# Fitting a minibinder to a helical face of a DUF2383 protein

How does a small protein cover an oily surface that is bordered by charges? This site, on a DUF2383 domain-containing protein from Salibacterium salarium, is mostly helical and mixes aromatic and aliphatic side chains with glutamates and other polar groups. A binder has to exclude water from the first kind without leaving the second buried and unpaired.

The target sequence, which may be one domain of the protein: MLSSTYQDVVEGVLALVERLEKAEQQFLQNYKEFLQTVEEGIGSVAYFYREGFEENGDRLFTQMMEGFDPISSDNMTMLYLFSQKKELGSEMQVFHEKVEKAKKIEELSSIEEKMEQLTSEFMPAFQRWKILVDNVAE

The starting 69-residue minibinder: MSAKSESKAKRLERANDFLENLEKILRRLRKGFIPGDEDSAEEVADSFRELARRFREELRSAEDDDDDD

The binder meets the target with two helices and the loop between them. Each trial makes one or more replacements in the parent sequence, the best binder up to that point. All structures and effects here come from computation, and none is measured in an experiment.

## 1. What happens with Leu12 to Trp and Arg28 to Val?

Predicted affinity falls sharply, and the starting design remains the parent sequence. In its first helix, Leu12 rests against the target's Phe48, while Arg28 makes a hydrogen bond to the target's Asn30 and a salt bridge to its Glu33. The variant cannot be placed reliably. Tryptophan may be too bulky, and valine cannot make either polar bond, but the trial does not separate these possibilities.

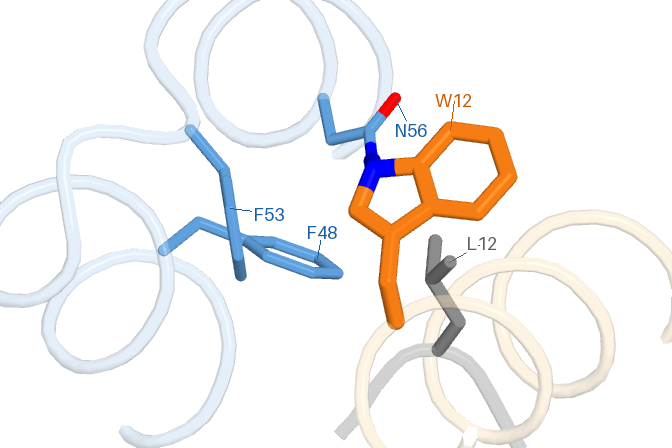
Leu12 to Trp near target Phe48, Phe53 and Asn56, with the old side chain gray, the new one orange and the target's residues blue. Only one of the repeated predictions is pictured each time, with dashes for its possible hydrogen bonds; some don't hold up in repeat predictions, and the text doesn't count them.

## 2. How do Lys4 to Arg and Lys8 to His fare?

The variant is predicted to bind much better and becomes the parent sequence. Near the start of the first helix, Lys4 has no lasting partner, whereas Arg4 forms a salt bridge with the target's Glu51. His8 lies against the target's Phe53, as the lysine does. A new charge pair and a ring beside a ring may both help secure this end, though neither can be credited alone.

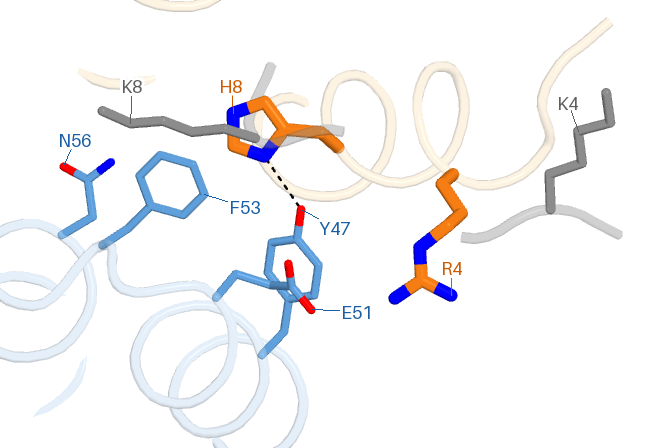
Lys4 to Arg and Lys8 to His, with target Tyr47, Glu51, Phe53 and Asn56.

## 3. What does Ile25 to Leu do?

It ranks lower and is not kept. Ile25, in the first helix, touches the target's Asn30, Glu33 and Phe34, while leucine reaches only the last two. The side chains are isomers, so moving the branch probably alters the fit in this particular setting.

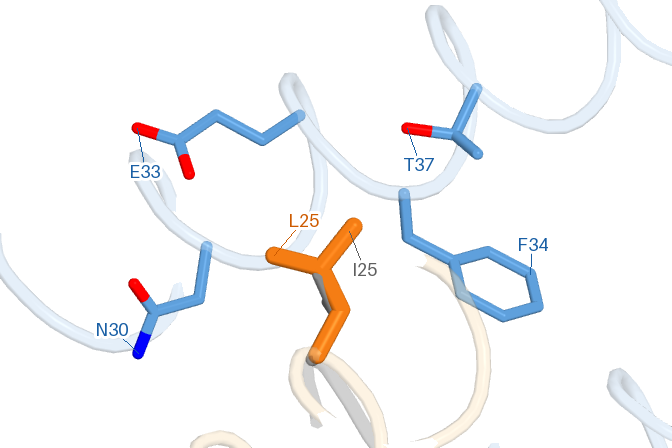
Ile25 to Leu beside target Asn30, Glu33, Phe34 and Thr37.

## 4. What follows from Leu22 to Arg and Leu29 to Asn?

The pair is expected to hurt badly and is discarded. Both leucines line the first helix: Leu22 meets the target's Phe34, Thr37 and Met64, and Leu29 sits among its Phe27, Asn30, Tyr31, Phe34 and Ile71. No dependable arrangement emerges for the variant. Charged or polar groups would likely give up water here and find little in return.

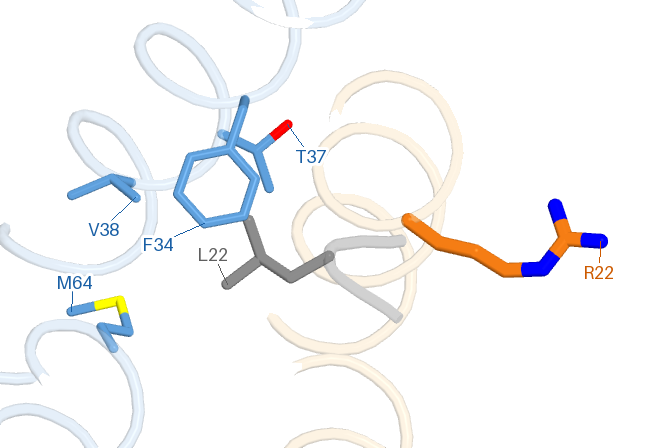
Leu22 to Arg, with the variant laid onto the earlier pose beside target Phe34, Thr37, Val38 and Met64.

## 5. What about Leu12 to Phe with Ile25 to Pro?

This variant is far inferior by the score, so the parent sequence stands. Leu12 normally touches the target's Phe48, and Ile25 its Asn30, Glu33 and Phe34, but the variant's position on the target is uncertain. Proline lacks the backbone hydrogen that a helix needs and may distort the first helix. The larger ring at 12 could also contribute.

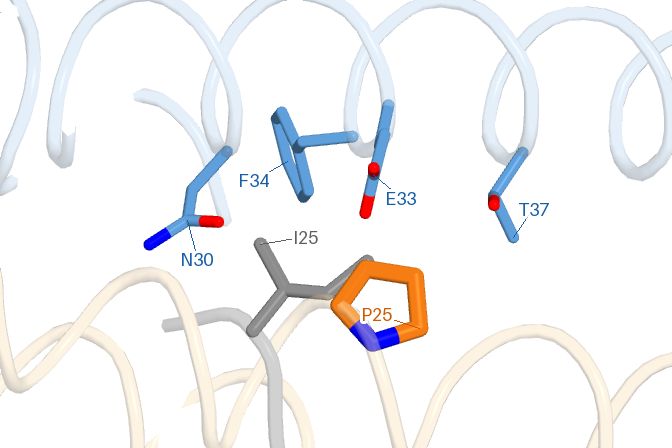
Ile25 to Pro near target Asn30, Glu33, Phe34 and Thr37.

## 6. How do Phe33 to Tyr and Glu58 to Gln compare with the parent sequence?

They rank far lower and are dropped. In the parent's model, the loop residue Phe33 touches the target's Leu20, Ala23, Glu24 and Thr77, with backbone hydrogen bonds to Thr77. Tyr33 instead lies against target Phe27 and Ile71, as Phe33 does in the starting design. In the second helix, Gln58 keeps the glutamate's hydrogen bond to target Asn56. The added hydroxyl or the lost charge may be costly, but the contacts do not settle which.

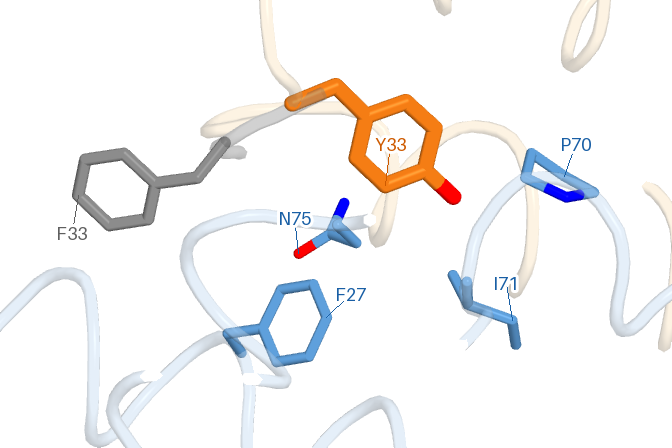
Phe33 to Tyr, with the old binder laid onto the new pose beside target Phe27, Pro70, Ile71 and Asn75.

## 7. What is the effect of Arg14 to Met?

Predicted affinity falls steeply, and the arginine stays. Arg14, in the first helix, only grazes the target's Ser44, while methionine settles against both Ser44 and Tyr47. However, the binder's Leu12 and Phe55 both lose touch with the target's Phe48. The local gain may come at the expense of the wider fit, and removing a positive charge near an acidic surface may add to the cost.

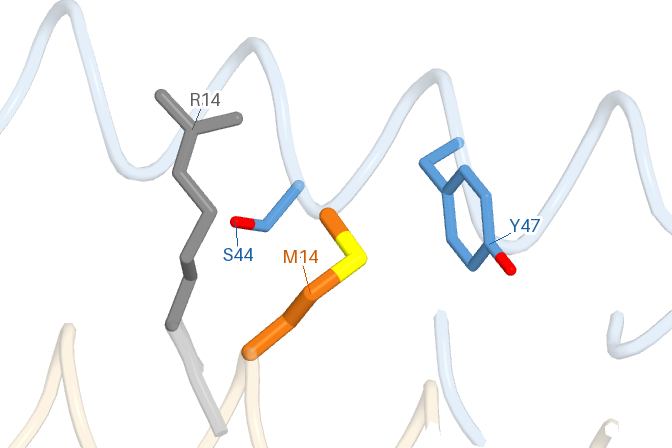
Arg14 to Met beside target Ser44 and Tyr47.

## 8. What comes of Leu19 to His, Ile34 to Val and Ser47 to Tyr?

The variant is predicted to bind much worse and is set aside. In the parent sequence, Leu19 in the first helix meets the target's Leu60. Ile34 in the loop touches target Phe27 and bonds through its backbone to Thr77, and Ser47 in the second helix brushes target Gln63. With no trustworthy model of the new complex, a polar ring, a shortened side chain and added bulk all remain possible causes.

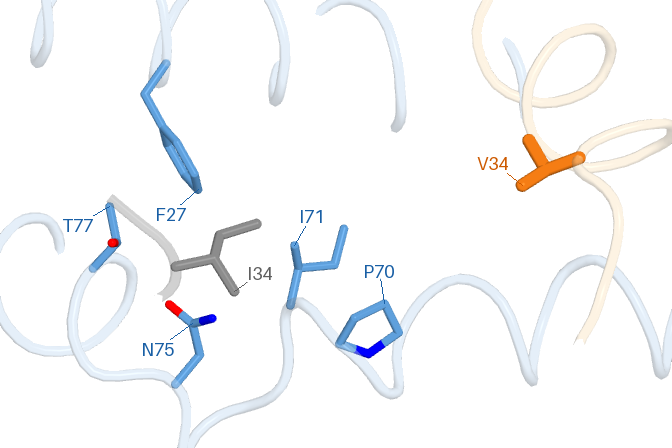
Ile34 to Val, with the variant laid onto the earlier pose near target Phe27, Pro70, Ile71, Asn75 and Thr77.

## 9. Where do His8 to Lys, Leu29 to Met and Phe48 to Ala lead?

The combination ranks lower and is not carried forward. Lys8 still touches the target's Phe53, but Met29 misses the target's Phe34, which leucine reaches. In the binder's second helix, Phe48 spans target Phe34, Gln63, Met64 and Gly67, whereas alanine retains only Gln63. Thinner hydrophobic packing is a plausible cause, though no one replacement is isolated.

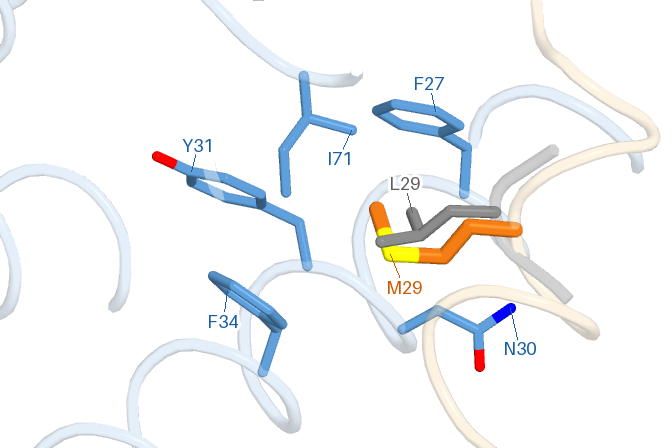
Leu29 to Met among target Phe27, Asn30, Tyr31, Phe34 and Ile71.

## 10. What does Arg11 to Ala change?

Predicted affinity rises, and this variant is the new parent sequence. Arg11, in the first helix, hydrogen-bonds to the target's Ser44 and leans on its Tyr47. Alanine gives up the bond but touches both Tyr47 and the target's Phe48. A small, helix-favoring residue may let the helix sit more snugly against these rings. Elsewhere, the binder's Arg4 gains contact with target Phe53, and its Ile25 loses contact with target Asn30.

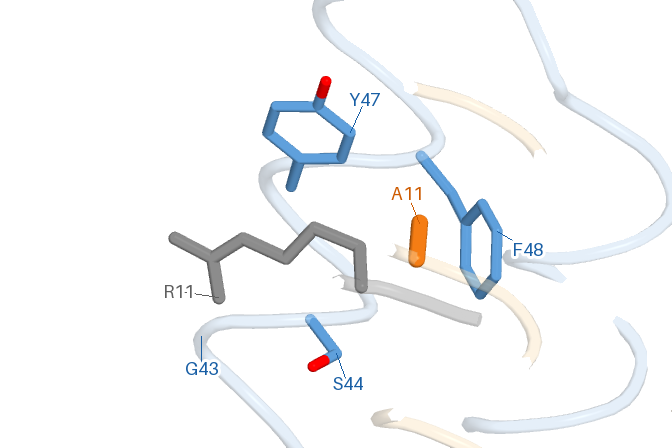
Arg11 to Ala facing target Gly43, Ser44, Tyr47 and Phe48.

## 11. How do Leu12 to Val, Ile25 to His and Ala41 to Val perform?

Together they are expected to hurt, so none is kept. Val12 still meets the target's Phe48, and Val41 in the second helix still meets its Pro70. His25 retains target Glu33 and Phe34 and adds a hydrogen bond to Thr37. These contacts do not explain the decline, although valine's weak preference for helices might play a part.

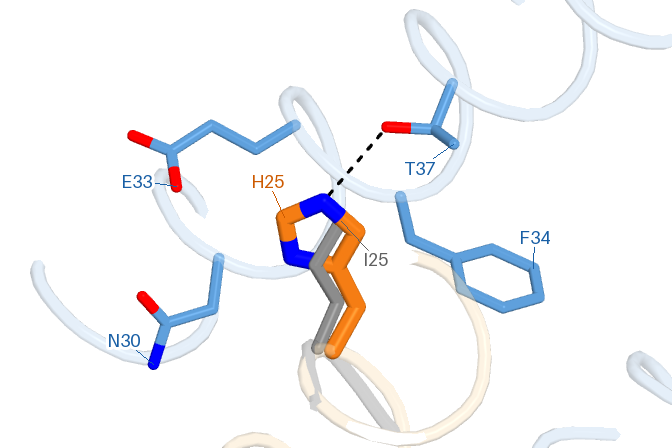
Ile25 to His beside target Asn30, Glu33, Phe34 and Thr37.

## 12. What results from Ser7 to Leu, His8 to Val and Phe33 to Gln?

The variant ranks much lower, leaving the parent sequence unchanged. In the first helix, Leu7 loses serine's hydrogen bond to the target's Tyr47. Val8 keeps target Phe53 but loses histidine's bond to Asn56. In the loop, Gln33 retains target Phe27 and bonds to Asn75, yet gives up Pro70 and Ile71. The new bond probably cannot repay the polar and hydrophobic contacts lost.

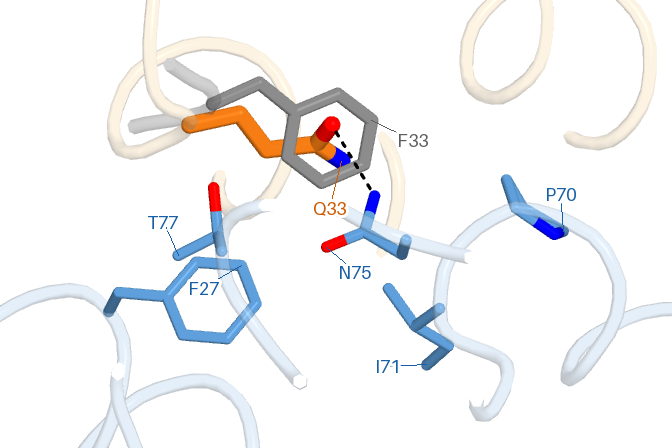
Phe33 to Gln near target Phe27, Pro70, Ile71, Asn75 and Thr77.

## 13. What does Ile34 to Val do on its own?

It is far inferior by the score, and isoleucine stays. Both versions of this loop residue touch the target's Met76 and Thr77 and make a backbone hydrogen bond to Thr77. Valine even adds target Tyr80, so the contacts leave the loss unexplained. The result does suggest that this replacement could have contributed in trial 8.

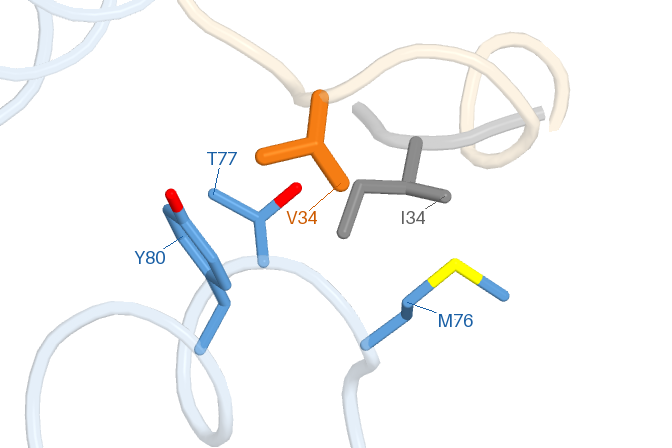
Ile34 to Val beside target Met76, Thr77 and Tyr80.

## 14. What happens with Phe18 to Ile, Asn21 to Arg and Ile25 to Leu?

This variant is predicted to bind better, and all three first-helix replacements enter the parent sequence. Ile18 keeps the target's Glu40 and Gly41 but lets go of Ser44. Asn21 scarcely reaches target Thr37, whereas Arg21 lies along it and forms a salt bridge with Glu40. Leu25 keeps target Glu33 and Phe34.

The salt bridge is an appealing explanation, but it is not tested alone. Ile25 to Leu ranks lower in trial 3, where it costs the contact with target Asn30. That contact is already gone here, so leucine may now be harmless, or its cost may simply be outweighed.

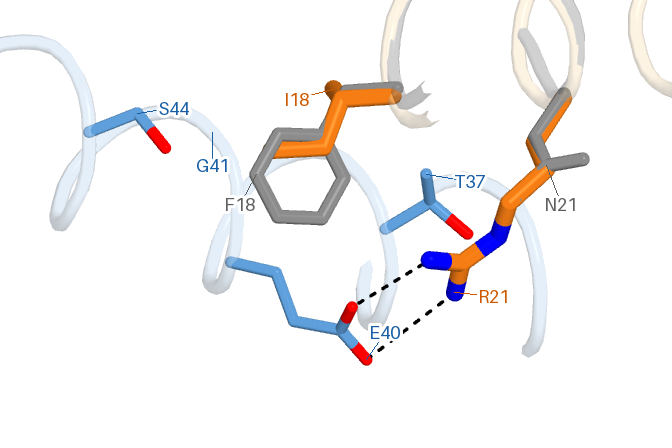
Phe18 to Ile and Asn21 to Arg, with target Thr37, Glu40, Gly41 and Ser44.

## 15. How do Ala11 to Val and Leu29 to Tyr turn out?

Predicted affinity falls, and neither is adopted. Val11 touches the target's Tyr47 and Phe48, just as alanine does. Tyr29 gains a hydrogen bond to target Asn30 but loses Tyr31 and Phe34, and the binder's Ile34 loses its backbone bond to target Thr77. Tyrosine may fit this pocket less well and disturb the nearby loop, though valine could share the blame.

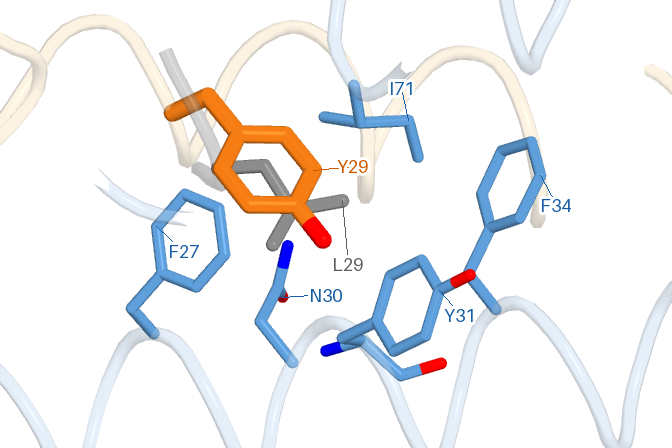
Leu29 to Tyr among target Phe27, Asn30, Tyr31, Phe34 and Ile71.

## 16. What is the effect of Arg21 to Asp with Asp37 to Gly?

The variant ranks about level, and the parent sequence is retained. Asp21 loses the salt bridge to the target's Glu40 and only skims its Thr37. In the binder's loop, Gly37 abandons aspartate's hydrogen bonds to target Asn75, Met76 and Thr77. The contacts do not explain why this costs so little. Exposed polar bonds compete with water and may be worth less than they appear, or the two replacements may offset each other.

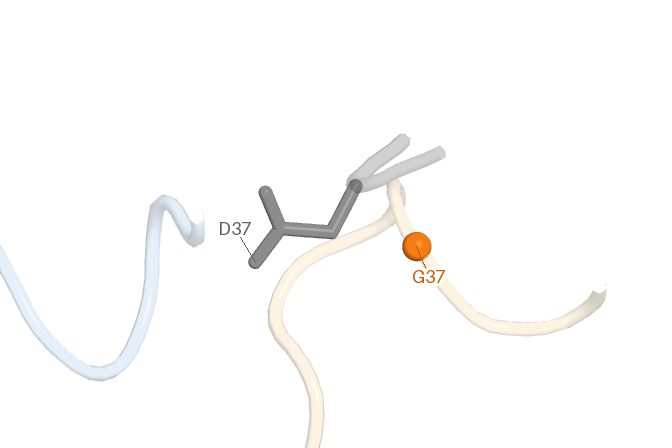
Asp37 to Gly, with the old binder laid onto the new pose and no target residue close enough to be drawn.

## What does this target want from a binder?

The best design overall comes from trial 14. It carries Arg4, His8, Ala11, Ile18, Arg21 and Leu25, has a confidently modelled interface, and is predicted to bind far better than the start.

Its sequence: MSARSESHAKALERANDILERLEKLLRRLRKGFIPGDEDSAEEVADSFRELARRFREELRSAEDDDDDD

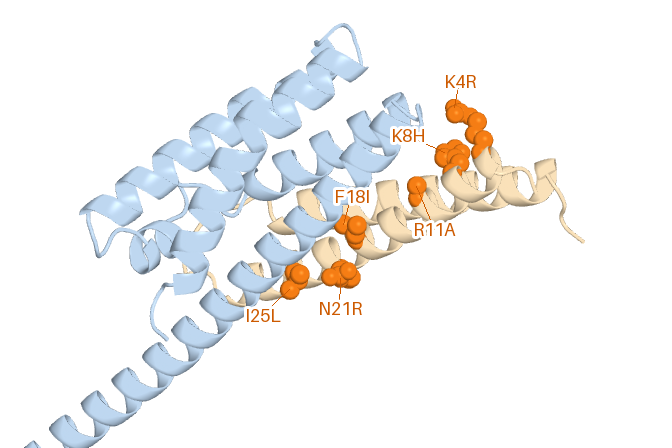
The final complex, with the target pale blue, the binder pale orange and the side chains that differ from the start as orange spheres.

The predictions favor a hydrophobic strip along the binder's first helix: Leu12 against target Phe48, Leu19 against Leu60, and Leu22, Leu25 and Leu29 around target Phe34. The binder's Phe48 extends this cover from the second helix, while its Phe33 and Ile34 hold the loop against target Phe27, Ile71 and the stretch around Thr77. Most of these positions are tested only in combination, so their separate shares are uncertain.

Around that core, the models favor small alanine at binder position 11, facing target Tyr47 and Phe48, and polar partners at the edges. The binder's Arg4, Ser7 and His8 engage the region of target Tyr47, Glu51, Phe53 and Asn56. Its Arg14 and Arg21 pair with target Glu40, and its Arg28 with Glu33, although Arg21 appears dispensable when Asp37 also changes.

The predictions argue against polar or charged groups in the leucine strip, proline within the first helix, and trimming the binder's Phe48. The clearest single warnings are Arg14 to Met and Ile34 to Val, each of which gains a local contact and still ranks far lower.